The target was a bacterial protein-tyrosine-phosphatase.

Target sequence: MNYSILFICTGNICRSPMAEGLFQKITEDDEASFDVRSAGVATGGGQGPSKYTLDILKEEGIDLSSNKSQFLDRELIDWASHIFTMSASHLYTVNKMFPDVAEKTFLVTEFCDNELITRQDVPDPYGGNRNEYEHTRDLLNESLPSLVNFIKTNI

Starting nanobody, numbered sequentially along the chain: QVQLQESGGGLVQAGGSLRLSCAASGRSSLLRGIGWYRQAPGKERELVATIYNGGTPKYADSVRGRFTIARDNAKNTVYLQMNSLNPEDTAVYYCNAYRLYYVEAKFVDYWGQGTQVTVSS

Structure prediction before any mutation:
């Protein structure tokens, strides 16, 4: 089983690289193969993840220092088996840009069992301190396992 | 703007089966998921099963392996096949659906009126 997972935020610097790295970590020993990428809906491209994102991922044993931000385009959309957005606004933007992928595009918190988190946006830590990035990490850590279960569930 | 109508509830003996139906009408093409919640007397409403846009199901642990959710897109109807029923399954079963209101970036739920399922020992 091979899955192509795409995480989306605005700039592809803070939230979606964090989600990419954390998801790679929780699926690294899975019997299924997960190919994970991230992109932004409004980015100039070619930038590395923010310092706090890199630091937090490094503490989790994940090195994304060579990652570069990239635009969400048709090639990435067609490559992805599942698309997960950091916010409902991102979900709207992706569905407006690419109406044909609505059935494979979801909010990253949509399937979480925690009622305080389910269907909530992942807060944008941009411009904030490390604590705000840690909050983002903690919310993703609670939501991302539910995505593994969702992805692997047979229709 | 979305209406949900349940049917198929009733009285059944333990070990028996029932099939619930939920017909969706109105602007149902925008639904992201449709499924079932239940509420037993004195308990909180809990998820039973949901089928998401694209066909992926999700089940509560308490019903996994016994209940099956399926969607008939042509009839705009979702079915819950409930097998191996036990008295703990006794509850009012509510059809639920949800959508995203894009301009507000807000999820909104729709609920049916509920149908009683009673499992006698």
């Amino acid at each position: 089983m091979n899955y192509s997972i795409l995480f989306i935020c605005t700039g592809n610097i803070c939230r979606s690289p964090m989600a990419e790295g954390l998801f790679q970590k929780i699926t690294e020993d899975d019997e299924a193969s997960f190919d994970v990428r991230s992109a932004g809906v409004a980015t100039g491209g070619g930038q590395g993840p923010s310092k706090y994102t890199l630091d937090i991922l490094k503490e989790e044993g994940i090195d994304l220092s060579s990652n570069k931000s990239q635009f969400l385009d048709r090639e990435l959309i067609d490559w992805a088996s599942h698309i997960f957005t950091m916010s409902a606004s991102h979900l709207y933007t992706v569905n407006k840009m690419f109406p044909d992928v609505a059935e494979k595009t979801f909010l990253v918190t949509e399937f979480c069992d925690n009622e305080l988190i389910t269907r909530q946006d992942v807060p944008d830590p941009y411009g904030g301190n490390r604590n705000e990035y840690e909050h983002t990490r903690d919310l993703l850590n609670e939501s991302l396992p539910s995505l593994v279960n969702f992805i692997k569930t047979n229709i | 703007q979305v209406q949900l109508q349940e049917s198929g509830g009733g009285l059944v003996q333990a070990g028996g089966s029932l099939r619930l139906s939920c017909a969706a009408s109105g602007r149902s093409s925008l639904l992201r998921g449709i499924g079932w919640y239940r509420q037993a007397p004195g308990k909180e409403r809990e998820l039973v099963a949901t089928i998401y846009n694209g066909g992926t199901p999700k089940y509560a642990d308490s019903v996994r392996g016994r209940f099956t959710i399926a969607r008939d897109n042509a009839k705009n109807t979702v079915y819950l096949q409930m097998n191996s029923l036990n008295p703990e399954d006794t509850a009012v079963y509510y059809c639920n659906a949800y959508r995203l209101y894009y301009v507000e970036a807000k999820f909104v739920d729709y609920w049916g009126q509920g149908t009683q399922v009673t499992v006698s020992s």

All structures and outcomes were computed rather than measured, so every statement about binding is a prediction from a modeled interface.

## Candidate 1

The mutations R32I, P57K and F107V were strongly disfavored by the calculation. Binder Arg32 had formed a salt bridge with target Glu110 and a hydrogen bond to the Thr105 backbone, neither of which an isoleucine side chain can make. Binder Phe107 had rested against target Leu107, Glu110 and Arg119. No reliable pose emerged, and the starting design remained the running best.

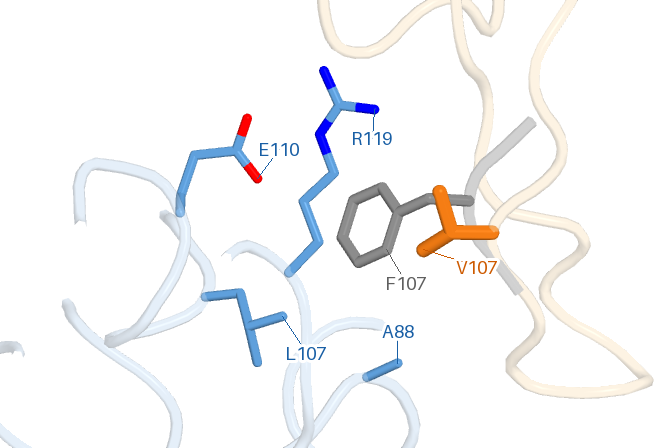
F107V near target Leu107, Glu110 and Arg119, with the old side chain in gray, the new one in orange and target residues in blue. Dashes in these pictures mark polar contacts in a single prediction; a bond that most other predictions lack is treated as absent in the text.

## Candidate 2

Combining Y52V, N53D, K58Y and Y98G was predicted to be highly deleterious, and the complex could not be modeled with confidence. The mutations removed the Tyr52 ring from target Phe111 and Phe150, the Lys58 charge that paired with target Asp113, and the Tyr98 hydrogen bond to target Glu110. Any of these losses could have contributed.

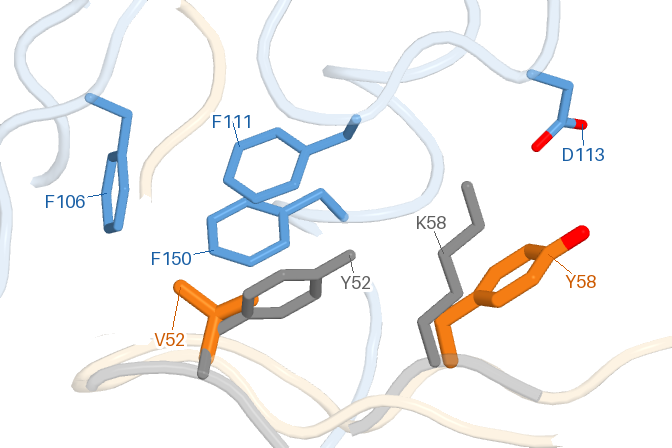
K58Y and Y52V overlaid on the earlier pose, near target Phe111, Asp113 and Phe150.

## Candidate 3

With N53F, G54T and A105I, the nanobody was expected to be a stronger binder. In CDR2, Asn53 and Gly54 had only grazed the target, whereas Phe53 packed against target Glu103 and Phe106, and Thr54 met Phe106 and hydrogen-bonded to Asn154. In CDR3, Ile105 reached beyond target Ala88 to Ser89 and Tyr92. The larger side chains probably filled unused space, and all were carried forward in the new running best.

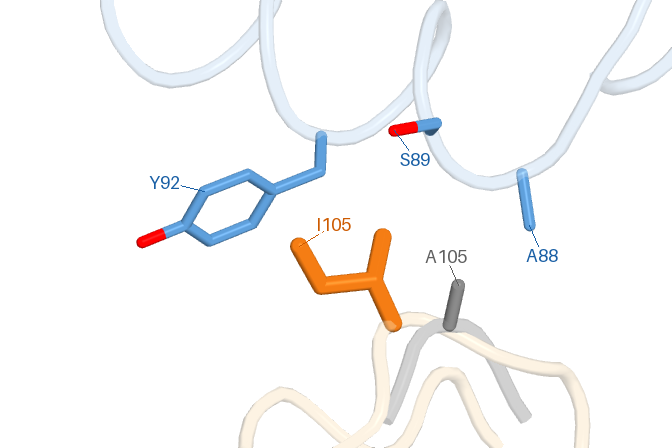
A105I beside target Ala88, Ser89 and Tyr92.

## Candidate 4

The calculation strongly disfavored R32I, N96L, Y98R and D109Q. Binder Arg32 and Tyr98 had both engaged target Glu110, while Asp109 had paired with target Arg119. Although no dependable pose was found, removing that acid and introducing Arg98 may have made the surface facing Arg119 too positive.

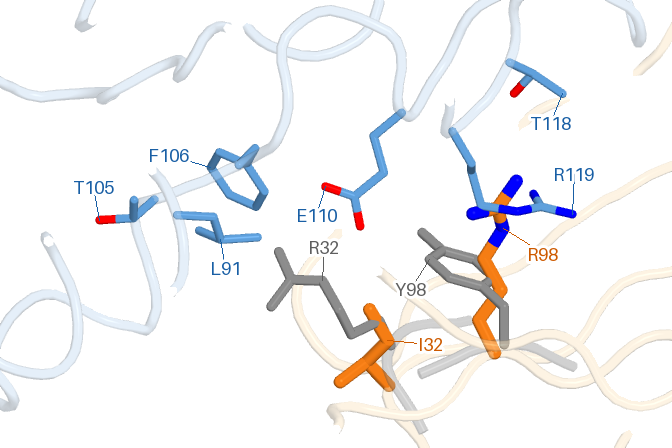
R32I and Y98R overlaid on the earlier pose, near target Thr105, Glu110 and Arg119.

## Candidate 5

K58W, L100W, I105L and F107M were together predicted to be very harmful. Trp58 still touched target Asp113 but lacked the lysine's salt bridge and its hydrogen bond to the Phe111 backbone. Leu105 retained only target Tyr92, and Met107 only target Leu107 and Arg119. Trp100 added contact with target Ala88, apparently too little to compensate.

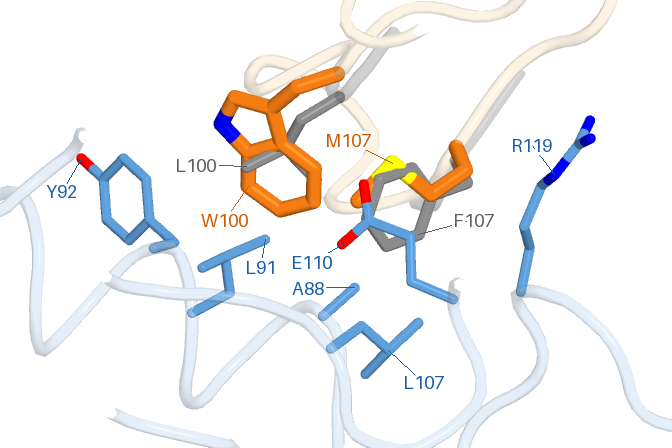
F107M and L100W among target Ala88, Leu91, Tyr92, Leu107 and Arg119.

## Candidate 6

A much weaker binder was expected from R32K, Y98F and I105L. These conservative mutations left no credible pose. Lysine kept the charge of Arg32 but not its reach or branched hydrogen-bonding group, and phenylalanine lacked the hydroxyl that Tyr98 had offered target Glu110. Precise geometry around that glutamate may have mattered, although the mutation at 105 could also have contributed.

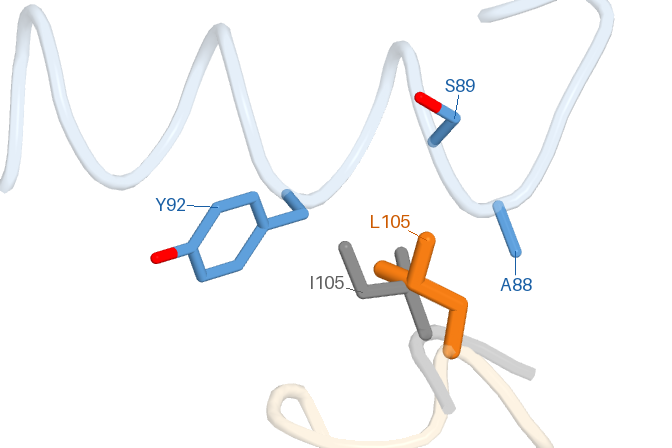
I105L near target Ala88, Ser89 and Tyr92.

## Candidate 7

R32Q, Y52N and T54D were predicted to be severely deleterious, with no trustworthy placement of the nanobody. Gln32 could not form a salt bridge with target Glu110. Polar Asn52 and charged Asp54 were plausibly poor partners for the target phenylalanines that Tyr52 and Thr54 had covered.

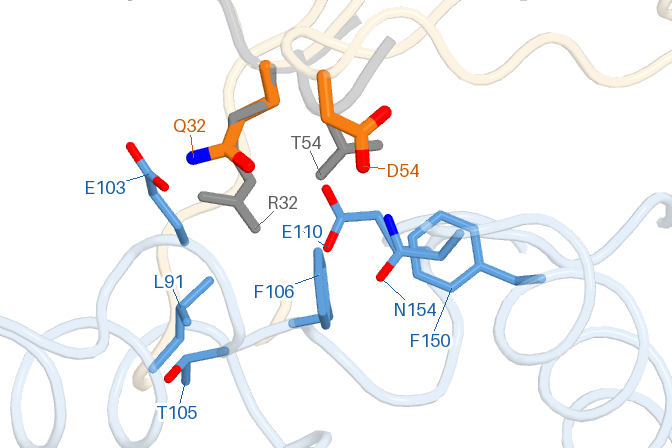
T54D and R32Q overlaid on the earlier pose, near target Thr105, Phe106, Glu110 and Asn154.

## Candidate 8

The set Y52K, I105L and F107L was heavily disfavored by the calculation. It replaced the aromatic ring facing target Phe111 and Phe150 with a charged chain and reshaped the CDR3 surface that had spanned target Ala88 to Arg119. Without a reliable model, these effects could not be separated.

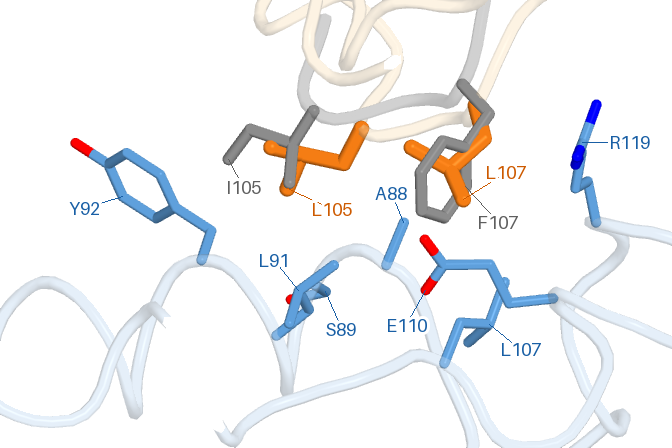
F107L and I105L near target Ala88, Tyr92, Leu107 and Arg119.

## Candidate 9

Introducing Y52Q, L100R, Y102M and F107L was expected to give a far weaker binder, and the pose was uncertain. Binder Leu100 had lain against target Leu91 and Tyr92, a largely nonpolar helical surface where arginine might be hard to bury. The aromatic packing of binder residues 52, 102 and 107 was given up as well.

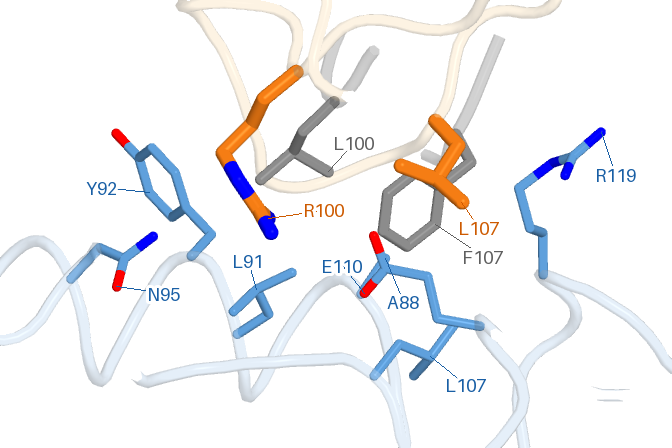
L100R and F107L overlaid on the earlier pose, near target Leu91, Tyr92 and Leu107.

## Candidate 10

F53H, N96R, L100V and I105V were predicted to be harmful. His53 kept target Phe106 but lost Glu103, the shorter Val100 scarcely reached target Leu91, and Val105 lost target Ser89. Binder Arg96 also brought a positive charge close to target Arg119. Thinner packing and repulsion probably outweighed new contacts elsewhere, and candidate 3 remained the running best.

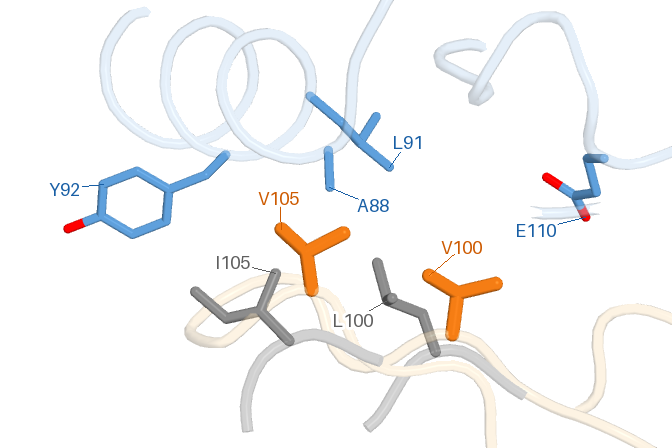
I105V and L100V near target Ala88, Leu91 and Tyr92, with the old binder overlaid on the new pose.

## Candidate 11

The calculation favored R99E, Y102E, F107I and D109E, which were all carried into the running best. Binder Glu109 preserved the salt bridge with target Arg119, Glu102 still lay against target Tyr92, and Glu99 made no lasting contact. Leu100 gained target Ala88, but Ile107 touched the target more lightly than phenylalanine had, and Thr54 lost its hydrogen bond. The contacts did not readily explain the gain.

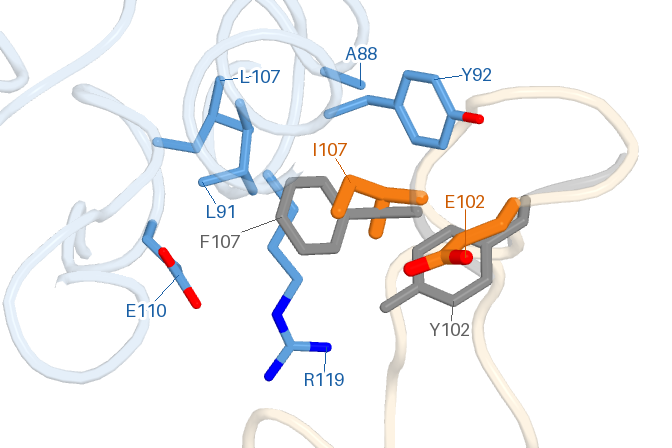
F107I and Y102E near target Ala88, Tyr92, Leu107 and Arg119.

## Candidate 12

S28T, S29D, Y101D and E109Y were predicted to be beneficial. Of these binder positions, only 109 steadily contacted the target. There, tyrosine exchanged the salt bridge with target Arg119 for a hydrogen bond and packing, a pairing suited to arginine's flat, charged group. Binder Tyr37 replaced Asn96 as another hydrogen-bond partner of Arg119, and Ile107 settled against target Leu107. No mutation was tested alone, and all entered the running best.

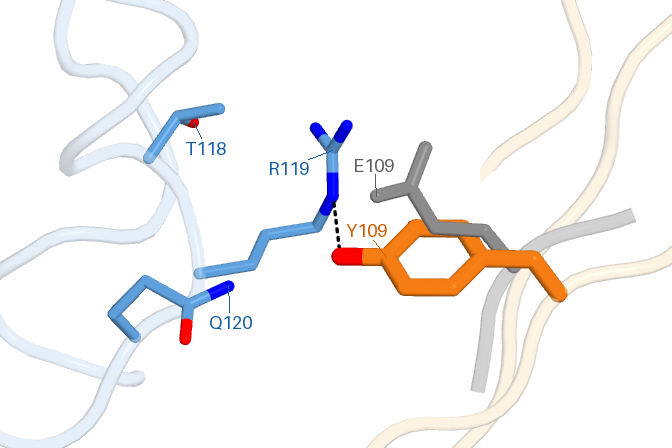
E109Y beside target Thr118, Arg119 and Gln120.

## Candidate 13

With R32W, Y52F, T54I and Y109F, the design was expected to be a much weaker binder and had no convincing pose. Bulky, neutral tryptophan could not reproduce the Arg32 salt bridge with target Glu110. Phe109 lacked the hydroxyl available for bonding to target Arg119, while Phe52 kept a ring for target Phe111, so its role was unclear.

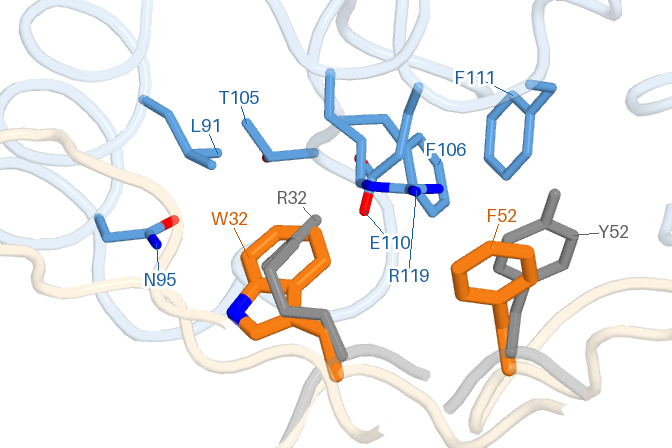
R32W and Y52F overlaid on the earlier pose, near target Thr105, Glu110 and Phe111.

## Candidate 14

Y52Q, T54Q, Y98K and L100V were predicted to be highly deleterious. No firm pose was obtained, but binder Tyr98 had lain between oppositely charged target residues, Glu110 and Arg119, and lysine might attract one while repelling the other. The remaining mutations altered side chains that had covered target Phe111, Phe106 and Leu91.

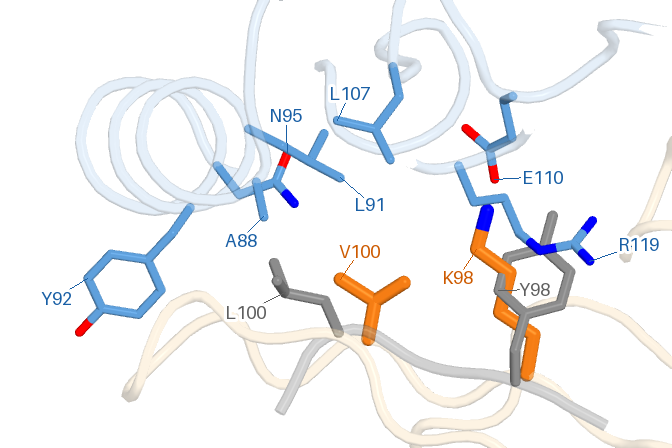
Y98K and L100V overlaid on the earlier pose, near target Leu91, Tyr92, Glu110 and Arg119.

## Candidate 15

The combination of F53I, T54Y, T56N and L100F was strongly disfavored by the calculation. Ile53 lost steady contact, although Tyr54 took over target Glu103 and Phe106. Asn56 bonded to the target Thr153 backbone but gave up Phe150 and Asn154. Phe100 met the same partners as leucine, while binder Tyr37 and Tyr109 lost their hydrogen bonds to target Arg119, suggesting a disturbance beyond the mutated sites.

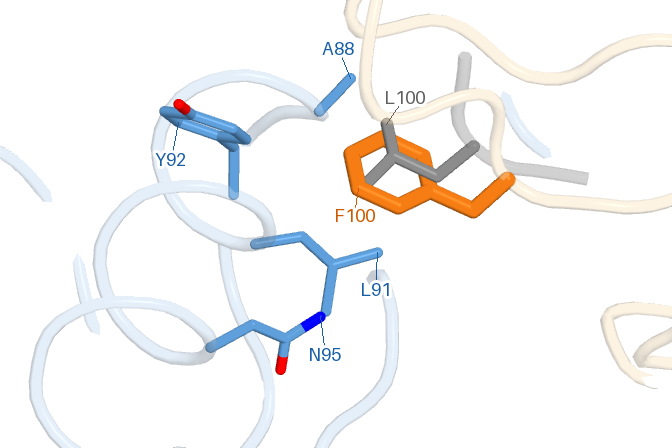
L100F among target Ala88, Leu91, Tyr92 and Asn95.

## Candidate 16

Y52D, Y98Q, E102R and I107L were predicted to be very harmful, leaving the binding mode unresolved. In the running best, binder Glu102 formed a salt bridge with target Lys96, which arginine would be expected to repel. The tyrosine rings facing target Phe111 and Glu110 were also removed, so charge reversal could not be singled out.

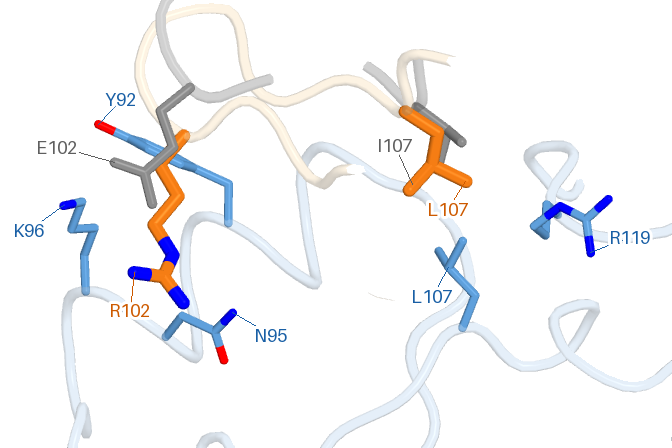
E102R and I107L overlaid on the earlier pose, near target Tyr92, Lys96 and Leu107.

## Candidate 17

A far weaker binder was expected from Y52F, Y98Q, L100I and I105V, which produced no reliable complex. Glutamine could still hydrogen-bond but lacked the ring that Tyr98 had laid against target Glu110 and Arg119. Ile100 and Val105 remained hydrophobic, yet their shapes may have fitted less well around target Tyr92.

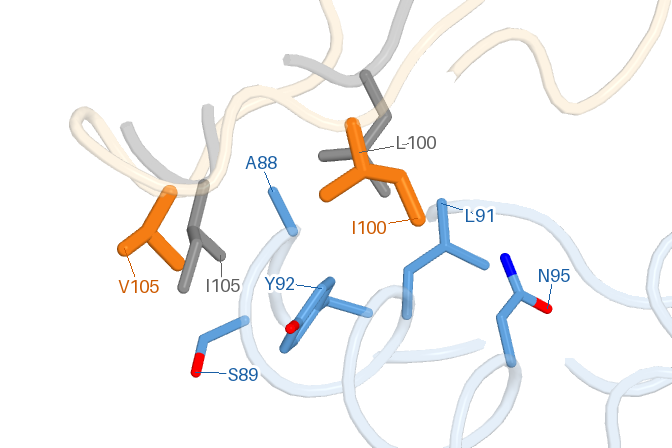
L100I and I105V near target Ala88, Ser89, Leu91 and Tyr92.

## Candidate 18

The calculation strongly disfavored R32G, Y52N and Y109I, and the nanobody could not be placed with confidence. Glycine removed the side chain that had linked target Thr105 and Glu110, Asn52 offered no ring to target Phe111, and Ile109 had no polar group for target Arg119.

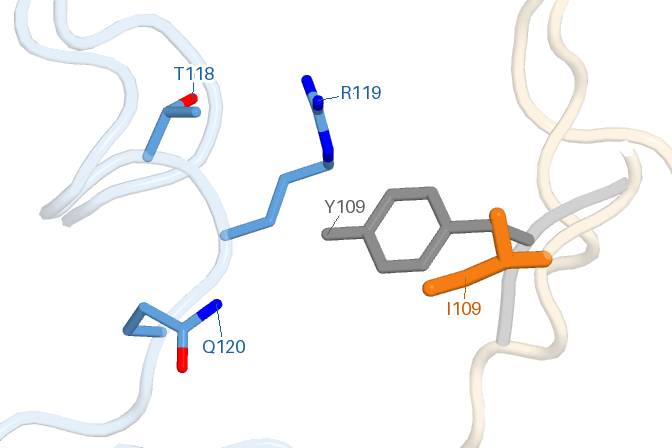
Y109I overlaid on the earlier pose, near target Thr118, Arg119 and Gln120.

## What the predictions favored

Candidate 12 was the best design overall, with a confidently modeled interface and a large predicted improvement over the start.

Final sequence: QVQLQESGGGLVQAGGSLRLSCAASGRTDLLRGIGWYRQAPGKERELVATIYFTGTPKYADSVRGRFTIARDNAKNTVYLQMNSLNPEDTAVYYCNAYELDEVEIKIVYYWGQGTQVTVSS

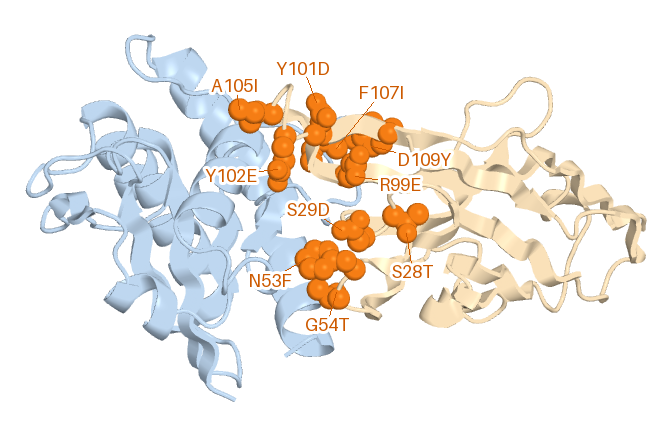
The whole final complex, with the target in pale blue, the binder in pale orange and side chains differing from the start as orange spheres.

The predictions favored retaining Arg32 for target Glu110 and the Thr105 backbone, Tyr98 between target Glu110 and Arg119, and Tyr52 against target Phe111. Every candidate that altered any of these lost a reliable pose, although none was changed in isolation.

Around this core, the models favored Phe53 and Thr54 over target Phe106, Thr56 at target Phe150 and Asn154, and a positive Lys58 for target Asp113. The target helix bearing Leu91 and Tyr92 was best matched by hydrophobic Leu100 and Ile105, with acidic Glu102 beside target Lys96. Target Arg119 was served by the hydrogen-bonding Tyr37 and Tyr109, and by Ile107, which also covered target Leu107.

The combinations tested argued against placing positive charge near target Arg119 or Lys96, putting polar side chains in place of Tyr52, and shortening or reshaping binder residues 100 and 105 from leucine and isoleucine.